Side-chain replacements in a minibinder against a TfoX domain protein

The target was a TfoX N-terminal domain-containing protein from Alphaproteobacteria.

Target sequence: MAVSTEYKAFVSDVLEPLGTVRIRAMFGGAGVYYHDMMFGLIANEVLHFKADDINRPAFEDEGMGPFVYEPPSGKTIAMSYWELPERLYDEPEEFLDWAKAAIEAASRAKKSKSKSKPKPKPKKKAARKKTVAKKKGR

Starting binder sequence: SELERLKREKERVMKKLFKKLDRILKAADRVEERLARASGEDRRRLRRELKAINDAAESLIEYMFEQHYEFEEAIKKIEERERRRQ

Modelled complex:
């Protein structure tokens, strides 16, 4: 289902103070980007923001949950984008605070991916190290 | 036609990406099975591996969203050009 022009305009207006935010249509929904980094998504007219261990508790306190993506052939995937509480649509300053937290979570995730391959730590003892590292050395 | 070629290319690219996603999800399943039997340091290592696989799946899905958007924009441009010729 395509995202309505009115809903896109509303989200864009609230997010304008952040600067370079873009909303791009995808799969009957939309992605929300800050400087080409996705920090939100819209599905079924519901906005979701990127969340990690730092900002997720705020979503959980509001009883919100993650967006569940359903590929055509496979099992569902709970993504790290969590539903924005409806009350925030009437709270533009707090809305922006949550958006900033989502941008920070997206930034942390991007940095973690660039560091997801730390150098292997040598273990002087362990057939286990040789077995695991060599067998898993894809 | 240019439009038909582009639609076929979109189908080919997206099908390939869905196959890759399926492989990643199956790898996650295998790690989860091993995690159920693991303890101590092995459990911690497998949890890190599972997180990395899940992160890769999410990144692939985000890339698939971007690819779909790019194809749809290109299709719109061709369709708009063809309407102007009518």

All structures and binding outcomes described here were predicted by computation, and none was measured in an assay.

The first mutant was Leu25Tyr/Met64Phe/Glu66Val. Leu25, on binder helix 1, had rested against target Ile77. On helix 2, Met64 had grazed target Phe27 and Tyr69, and Glu66 had grazed target Tyr33. The result was a large predicted loss. The binder could no longer be placed reliably on the target, leaving no contacts to show which replacement was responsible.

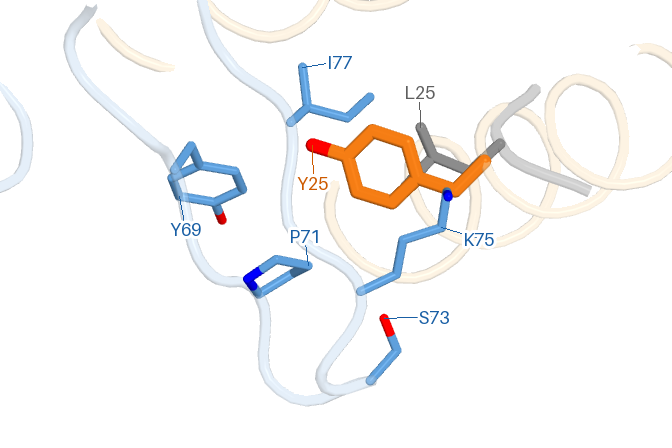
Leu25Tyr, with the old side chain in gray, the new one in orange, and target Pro71, Lys75 and Ile77 among the residues in blue. Each close-up shows one of several predicted models, with close polar atoms joined by dashes; some don't hold up in repeat predictions, and the text doesn't count them.

Leu21Ile/Leu25Phe/Tyr69Phe changed two helix 1 leucines that together covered target Pro71 and Ile77, along with binder Tyr69, which reached from helix 2 to target Arg24 and Ala25. It underperformed badly in silico, and no dependable binding arrangement emerged. All three new side chains were hydrophobic, so shape or the missing hydroxyl may have mattered.

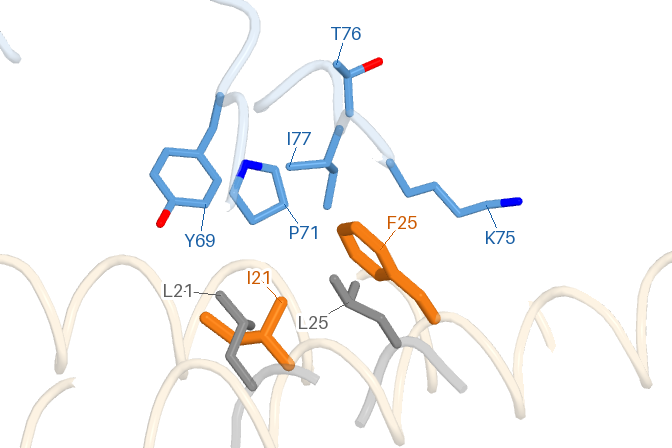
Leu25Phe and Leu21Ile beside target Pro71, Lys75 and Ile77.

Lys26Asp reversed the charge of a helix 1 residue that had no lasting contact with the target. It was predicted to be helpful and became the parent sequence. Asp26 made no stable contact either, and binder Tyr69 lost its packing against target Ala25, so the contacts did not explain the gain. A negative charge may have better suited the approach of target Lys75.

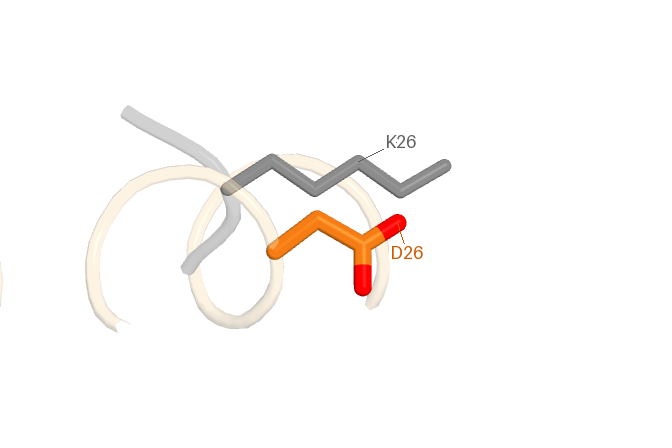
Lys26Asp, with no target residue near enough to draw.

Leu25Ala/Glu66Ala/Tyr69Val shortened three binder side chains. Leu25 had lain against target Pro71, Lys75 and Ile77, Glu66 had brushed target Tyr33, and Tyr69 had leaned on target Arg24. The mutant was far inferior by the score and had no reliable placement. Loss of packing surface on both helices was a plausible cause.

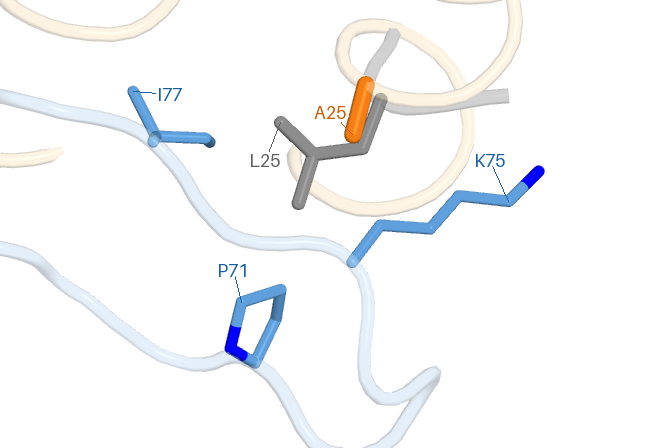
Leu25Ala with target Pro71, Lys75 and Ile77.

Asp22Asn/Leu25Ala/Glu58Ile combined the same leucine truncation with replacements at two acidic positions. Asp22 on helix 1 had hydrogen-bonded to target Ser73. Glu58 on helix 2 had formed a salt bridge with target Lys50, packed against Met79 and Ser80, and hydrogen-bonded to both the backbone and side chain of Ser80. The set was computed to be strongly unfavorable, and the model gave no trustworthy complex. Isoleucine could supply none of glutamate's polar bonds, though its effect was not isolated.

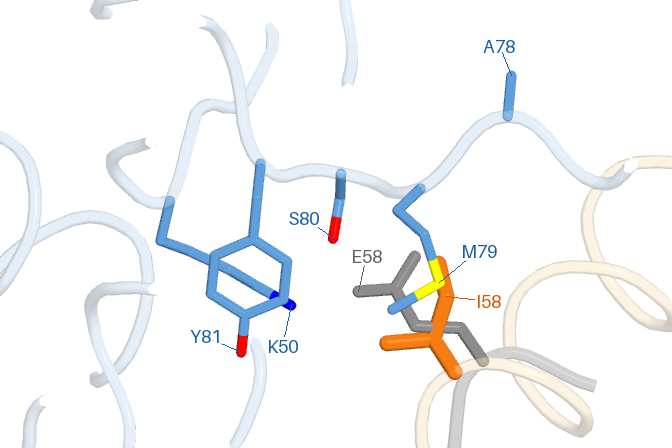
Glu58Ile among target Lys50, Met79, Ser80 and Tyr81.

Next came Met14Phe/Phe18His/Glu72Tyr. On helix 1, Met14 had touched target Phe27, and Phe18 had touched Phe27 and Pro72, while Glu72 on helix 2 had no regular partner. This mutant outperformed the parent sequence in silico and replaced it. Phe14 met target Phe27, His18 kept Pro72, and Tyr72 reached Ala25. Binder His68 also regained a hydrogen bond to the Phe27 backbone that the starting design had shown. Added aromatic packing around target Ala25 and Phe27 may have helped, but no single replacement could be credited.

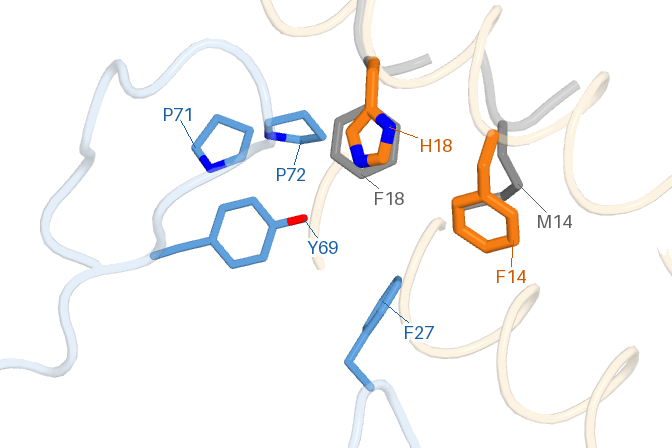
Phe18His and Met14Phe near target Phe27, Pro71 and Pro72.

Ile53Thr/Asn54Leu/His68Tyr lay entirely on helix 2. Ile53 had made no persistent contact, Asn54 had skimmed target Ile77, and His68 had packed against target Met26 and Phe27 while bonding to the Phe27 backbone. The outcome was a predicted gain, and all three replacements were carried forward. Tyr68 gave up the hydrogen bond but spread across target Ala25, Met26 and Phe27, and binder Glu62 gained a salt bridge to target Lys113. Contacts at positions 53 and 54 were unchanged, making the larger ring a plausible but unproven source of the gain.

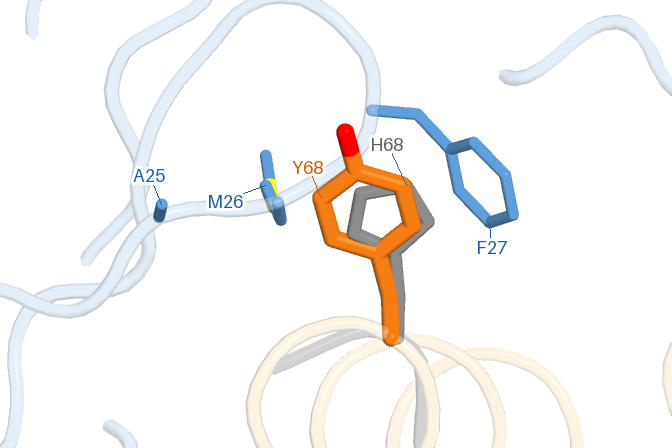
His68Tyr alongside target Ala25, Met26 and Phe27.

Glu66Arg reversed a helix 2 charge at the edge of the interface, where glutamate had only brushed target Tyr33. It was predicted to be harmless but no improvement, so the parent sequence stayed. Arg66 formed a salt bridge and a backbone hydrogen bond with target Asp36, yet also approached the positive Arg24 of the target. Attraction and repulsion may have cancelled.

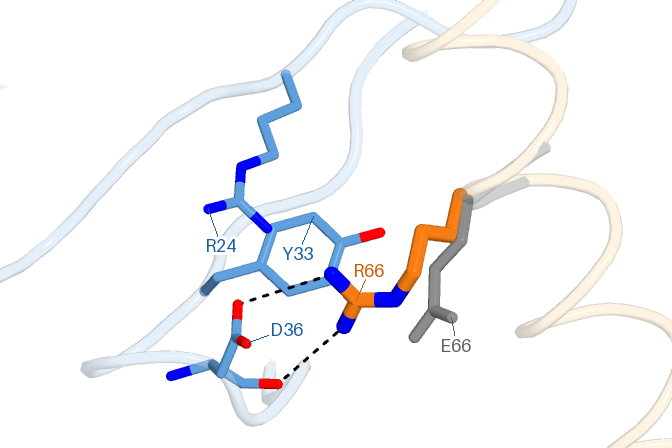
Glu66Arg with target Arg24, Tyr33 and Asp36.

Glu58Tyr/Met64Glu/Tyr72Ala replaced the glutamate bonded to target Lys50 and Ser80, the methionine grazing target Phe27 and Tyr69, and the tyrosine on target Ala25. A large predicted loss followed. The binder shifted, with Tyr58 lying against target Ile77, Met79 and Ser80 and bonding to the Ala78 backbone, and Glu64 bonding to target Tyr69. These additions apparently could not make up for position 58's lost salt bridge, position 72's lost packing, and the broken links from binder Ser59 and Glu62 to target Lys113.

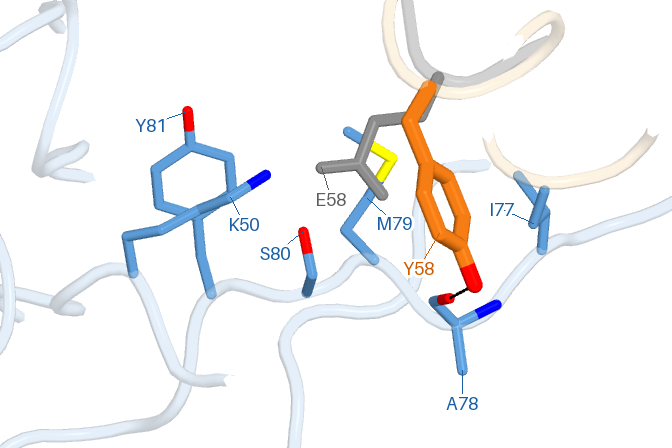
Glu58Tyr near target Lys50, Ile77, Ala78, Met79 and Ser80.

Glu58Tyr/Glu66Lys/Tyr69Trp again changed the partner of target Lys50 and Ser80, now with the binder residues beside target Tyr33 and Arg24. It was predicted to be very harmful. Tyr58 packed against target Ile77 and Met79 without polar bonds, and Lys66 found no steady partner. Trp69 covered target Arg24 and Ala25, and binder His18 gained a hydrogen bond to target Tyr69. Both Tyr58 mutants suggested that ring packing was a poor substitute for the carboxylate.

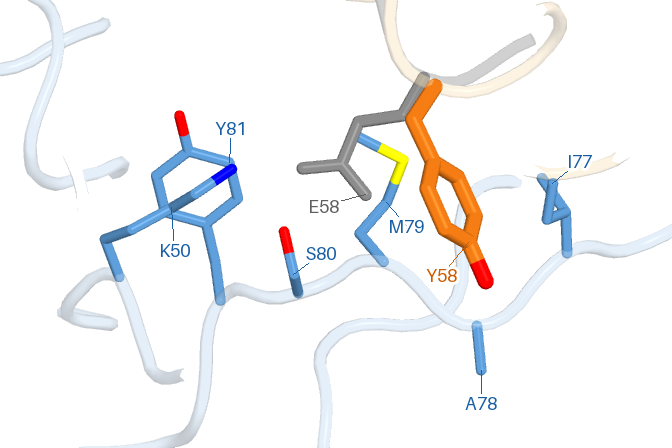
Glu58Tyr with target Lys50, Ile77 and Met79.

Glu58Gln/Ile61Leu/Glu62Asn altered the middle of helix 2. Glu58 had paired with target Lys50, and Ile61 had sat against target Tyr69 and Met79. Glu62 had bridged target Lys50 and Lys113 and hydrogen-bonded to Tyr81. By the score, the mutant was far inferior, and its position on the target was unresolved. Neutralizing both acids probably left the lysines without partners, although the altered branching at position 61 could have contributed.

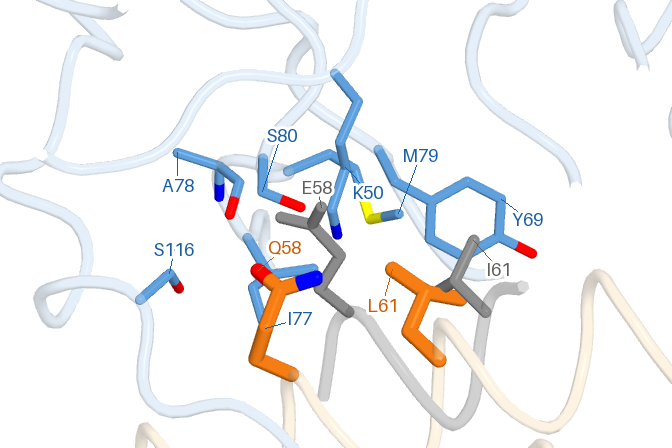
Glu58Gln and Ile61Leu near target Lys50, Tyr69, Met79 and Ser80.

Glu62Gln/Phe65Leu/Glu66Gln changed the lysine-bridging glutamate, the peripheral one near target Tyr33, and a helix 2 ring nestled among target Met26, Phe27, Met38 and Tyr69. It underperformed by a wide margin in silico. The binder moved, Gln62 held target Tyr81 but neither lysine, and Leu65 reached only target Met26 and Phe27. Gln66 hydrogen-bonded to target Arg24. The missing charge at 62 and a less well filled hydrophobic patch were both likely costs.

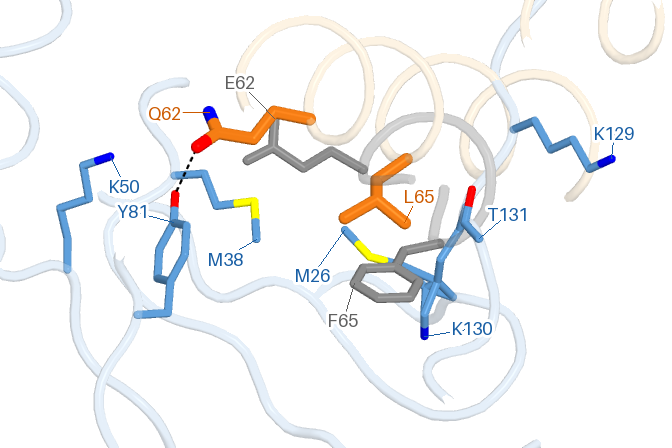
Phe65Leu and Glu62Gln with target Met26, Met38, Lys50 and Tyr81.

Lys16Arg exchanged one basic residue for another at a helix 1 site without sustained target contact. It was computed to be neutral and was not kept. Although the binder's placement shifted, Arg16 also found no partner, consistent with a position outside the interface.

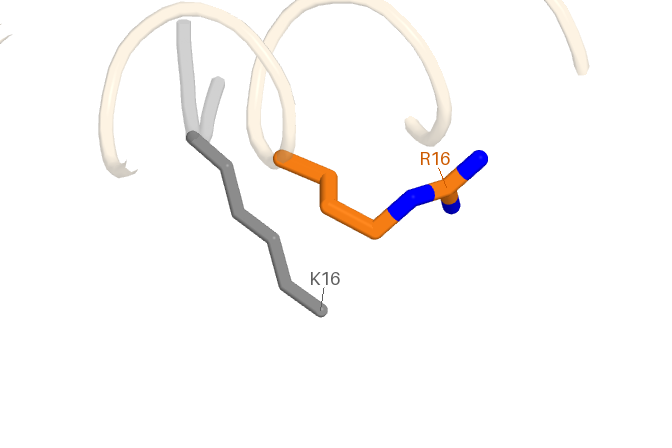
Lys16Arg, with no target residue within drawing distance.

Tyr69Asp put an acid in place of the helix 2 ring that leaned on target Arg24. The replacement was predicted to be harmful. Asp69 still touched Arg24 and even formed a salt bridge with it, so the contacts alone did not account for the loss. A salt bridge competing with water may have been worth less than a broad ring against the arginine.

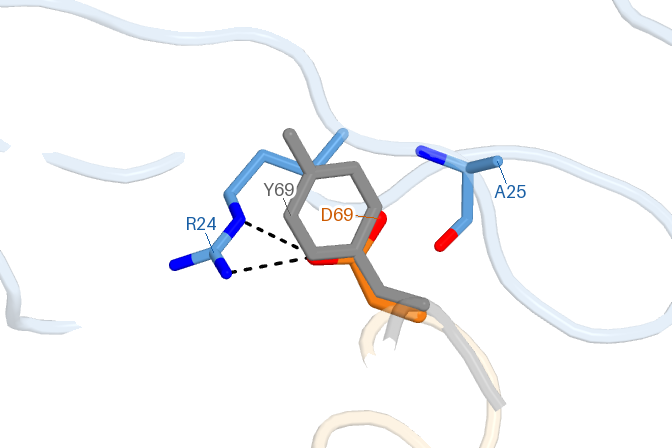
Binder Tyr69Asp beside target Arg24 and Ala25.

In Glu62Lys/Glu66Tyr/Tyr69Phe, the old residues had respectively bridged target Lys50 and Lys113, grazed target Tyr33, and rested on target Arg24. The combination was computed to be highly unfavorable. In a shifted complex, Lys62 touched target Met38 and bonded to Tyr81 but sat close to the like charge of Lys113. Tyr66 had no lasting contact, and Phe69 stayed on Arg24. Charge reversal at 62 seemed the likeliest cause.

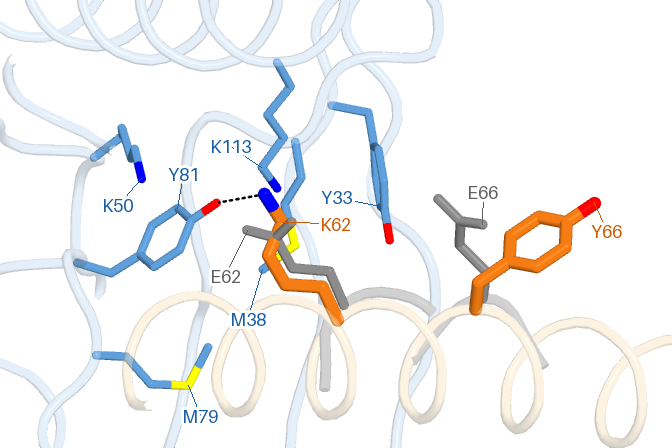
Glu62Lys and Glu66Tyr with target Tyr33, Met38, Lys50, Tyr81 and Lys113.

Gln67Leu made a helix 2 residue hydrophobic at a site with no regular target partner. It was level with the parent sequence by the score and was not adopted. Leu67 did not engage the target either, which probably explained the indifference.

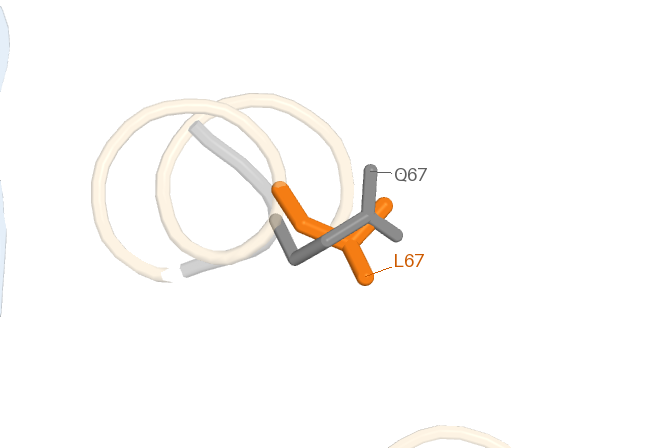
Gln67Leu, with no target residue close enough to show.

Leu21Ser/Leu54His/Tyr72Val changed binder residues that had packed against target Pro71, skimmed Ile77 and covered Ala25, respectively. It gave a predicted loss. His54 still only skimmed Ile77, while Ser21 and Val72 fell out of steady contact. The smaller side chains were presumably too short to reach their partners.

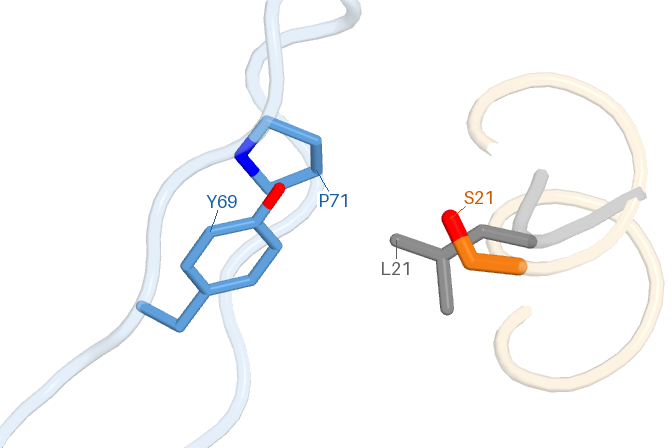
Leu21Ser near target Tyr69 and Pro71.

Phe14Val/His18Phe/Tyr72Leu restored the original residue at 18, next to target Pro72, and replaced the rings lying on target Phe27 and Ala25. The mutant underperformed in silico. The binder shifted, with Val14 still on Phe27, Phe18 touching target Phe27, Pro71 and Pro72, and Leu72 hardly reaching Ala25. This hinted that the rings at 14 and 72 mattered more than wider packing at 18.

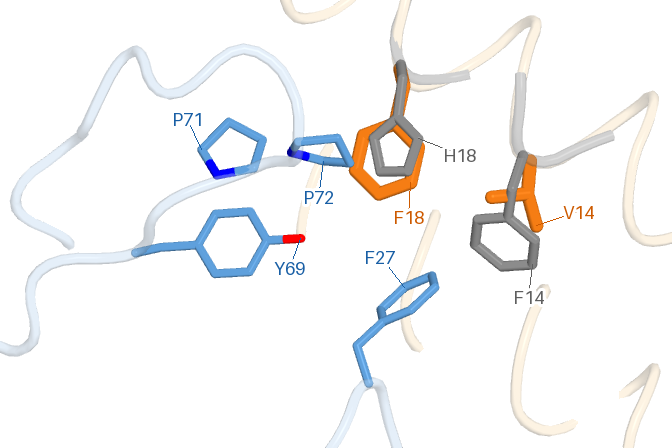
His18Phe and Phe14Val with target Phe27, Pro71 and Pro72.

Leu21Ile/Glu58Asp/Glu62Asp reshaped the leucine on target Pro71 and shortened the two acids that together engaged target Lys50, Ser80, Tyr81 and Lys113. The predicted loss was large. Both aspartates still paired with Lys50, and the hydrogen bonds to Ser80 and Tyr81 survived. Binder His18 and Met64 even gained contacts with target Tyr69. However, Ile21 left Pro71, and neither Asp62 nor binder Ser59 held Lys113. Reach and shape therefore appeared to matter alongside charge.

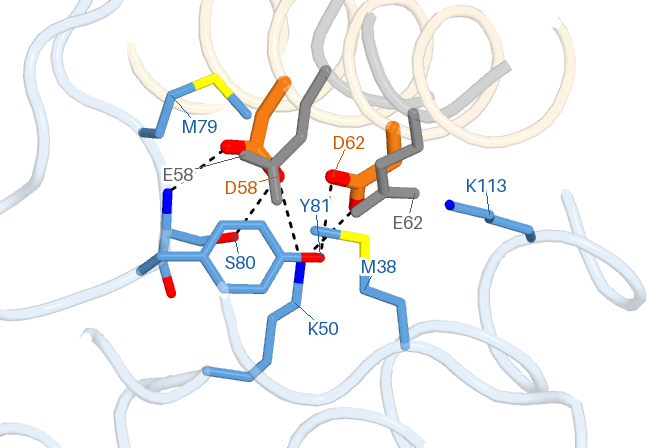
Glu58Asp and Glu62Asp among target Lys50, Ser80, Tyr81 and Lys113.

The best design overall was Met14Phe/Phe18His/Lys26Asp/Ile53Thr/Asn54Leu/His68Tyr/Glu72Tyr. It far outperformed the starting binder in silico and had a confidently modelled interface, in which Asp26 did form a salt bridge with target Lys75.

Final binder sequence: SELERLKREKERVFKKLHKKLDRILDAADRVEERLARASGEDRRRLRRELKATLDAAESLIEYMFEQYYEFYEAIKKIEERERRRQ

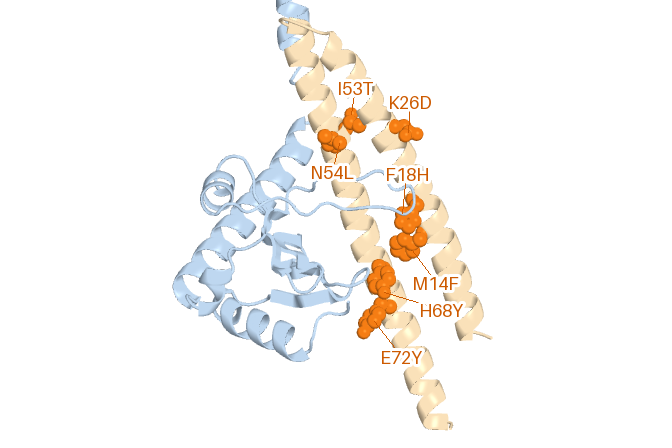
The whole final complex, with the target in pale blue, the binder in pale orange and the side chains that differ from the start as orange spheres.

Against this target, the predictions favored glutamates at binder positions 58 and 62, serving target Lys50, Ser80, Tyr81 and Lys113, with binder Ser59 also bonding to Lys113. Beside them they favored a hydrophobic center, with Ile61 on target Tyr69 and Met79, and Phe65 among target Met26, Phe27, Met38 and Tyr69. The target stretch from Arg24 to Phe27 was best covered by aromatic rings at binder positions 14, 68, 69 and 72. Along the target loop from Pro71 to Ile77, the preferred binder offered His18, Leu21 and Leu25 for packing, Asp22 for target Ser73, and Asp26 and Asp29 for target Lys75.

The predictions disfavored every mutant that changed binder Leu21, Leu25, Glu58 or Glu62, even conservatively, and every one that traded the ring at 14, 65, 69 or 72 for a smaller side chain. Most of that evidence came from combined replacements, so individual contributions remained uncertain. The single replacements at 16, 66 and 67 made little predicted difference, and new salt bridges from 66 or 69 brought no benefit. The favored binder kept its full-length acids facing target Lys50 and Lys113 and extended its aromatic cover around target Phe27.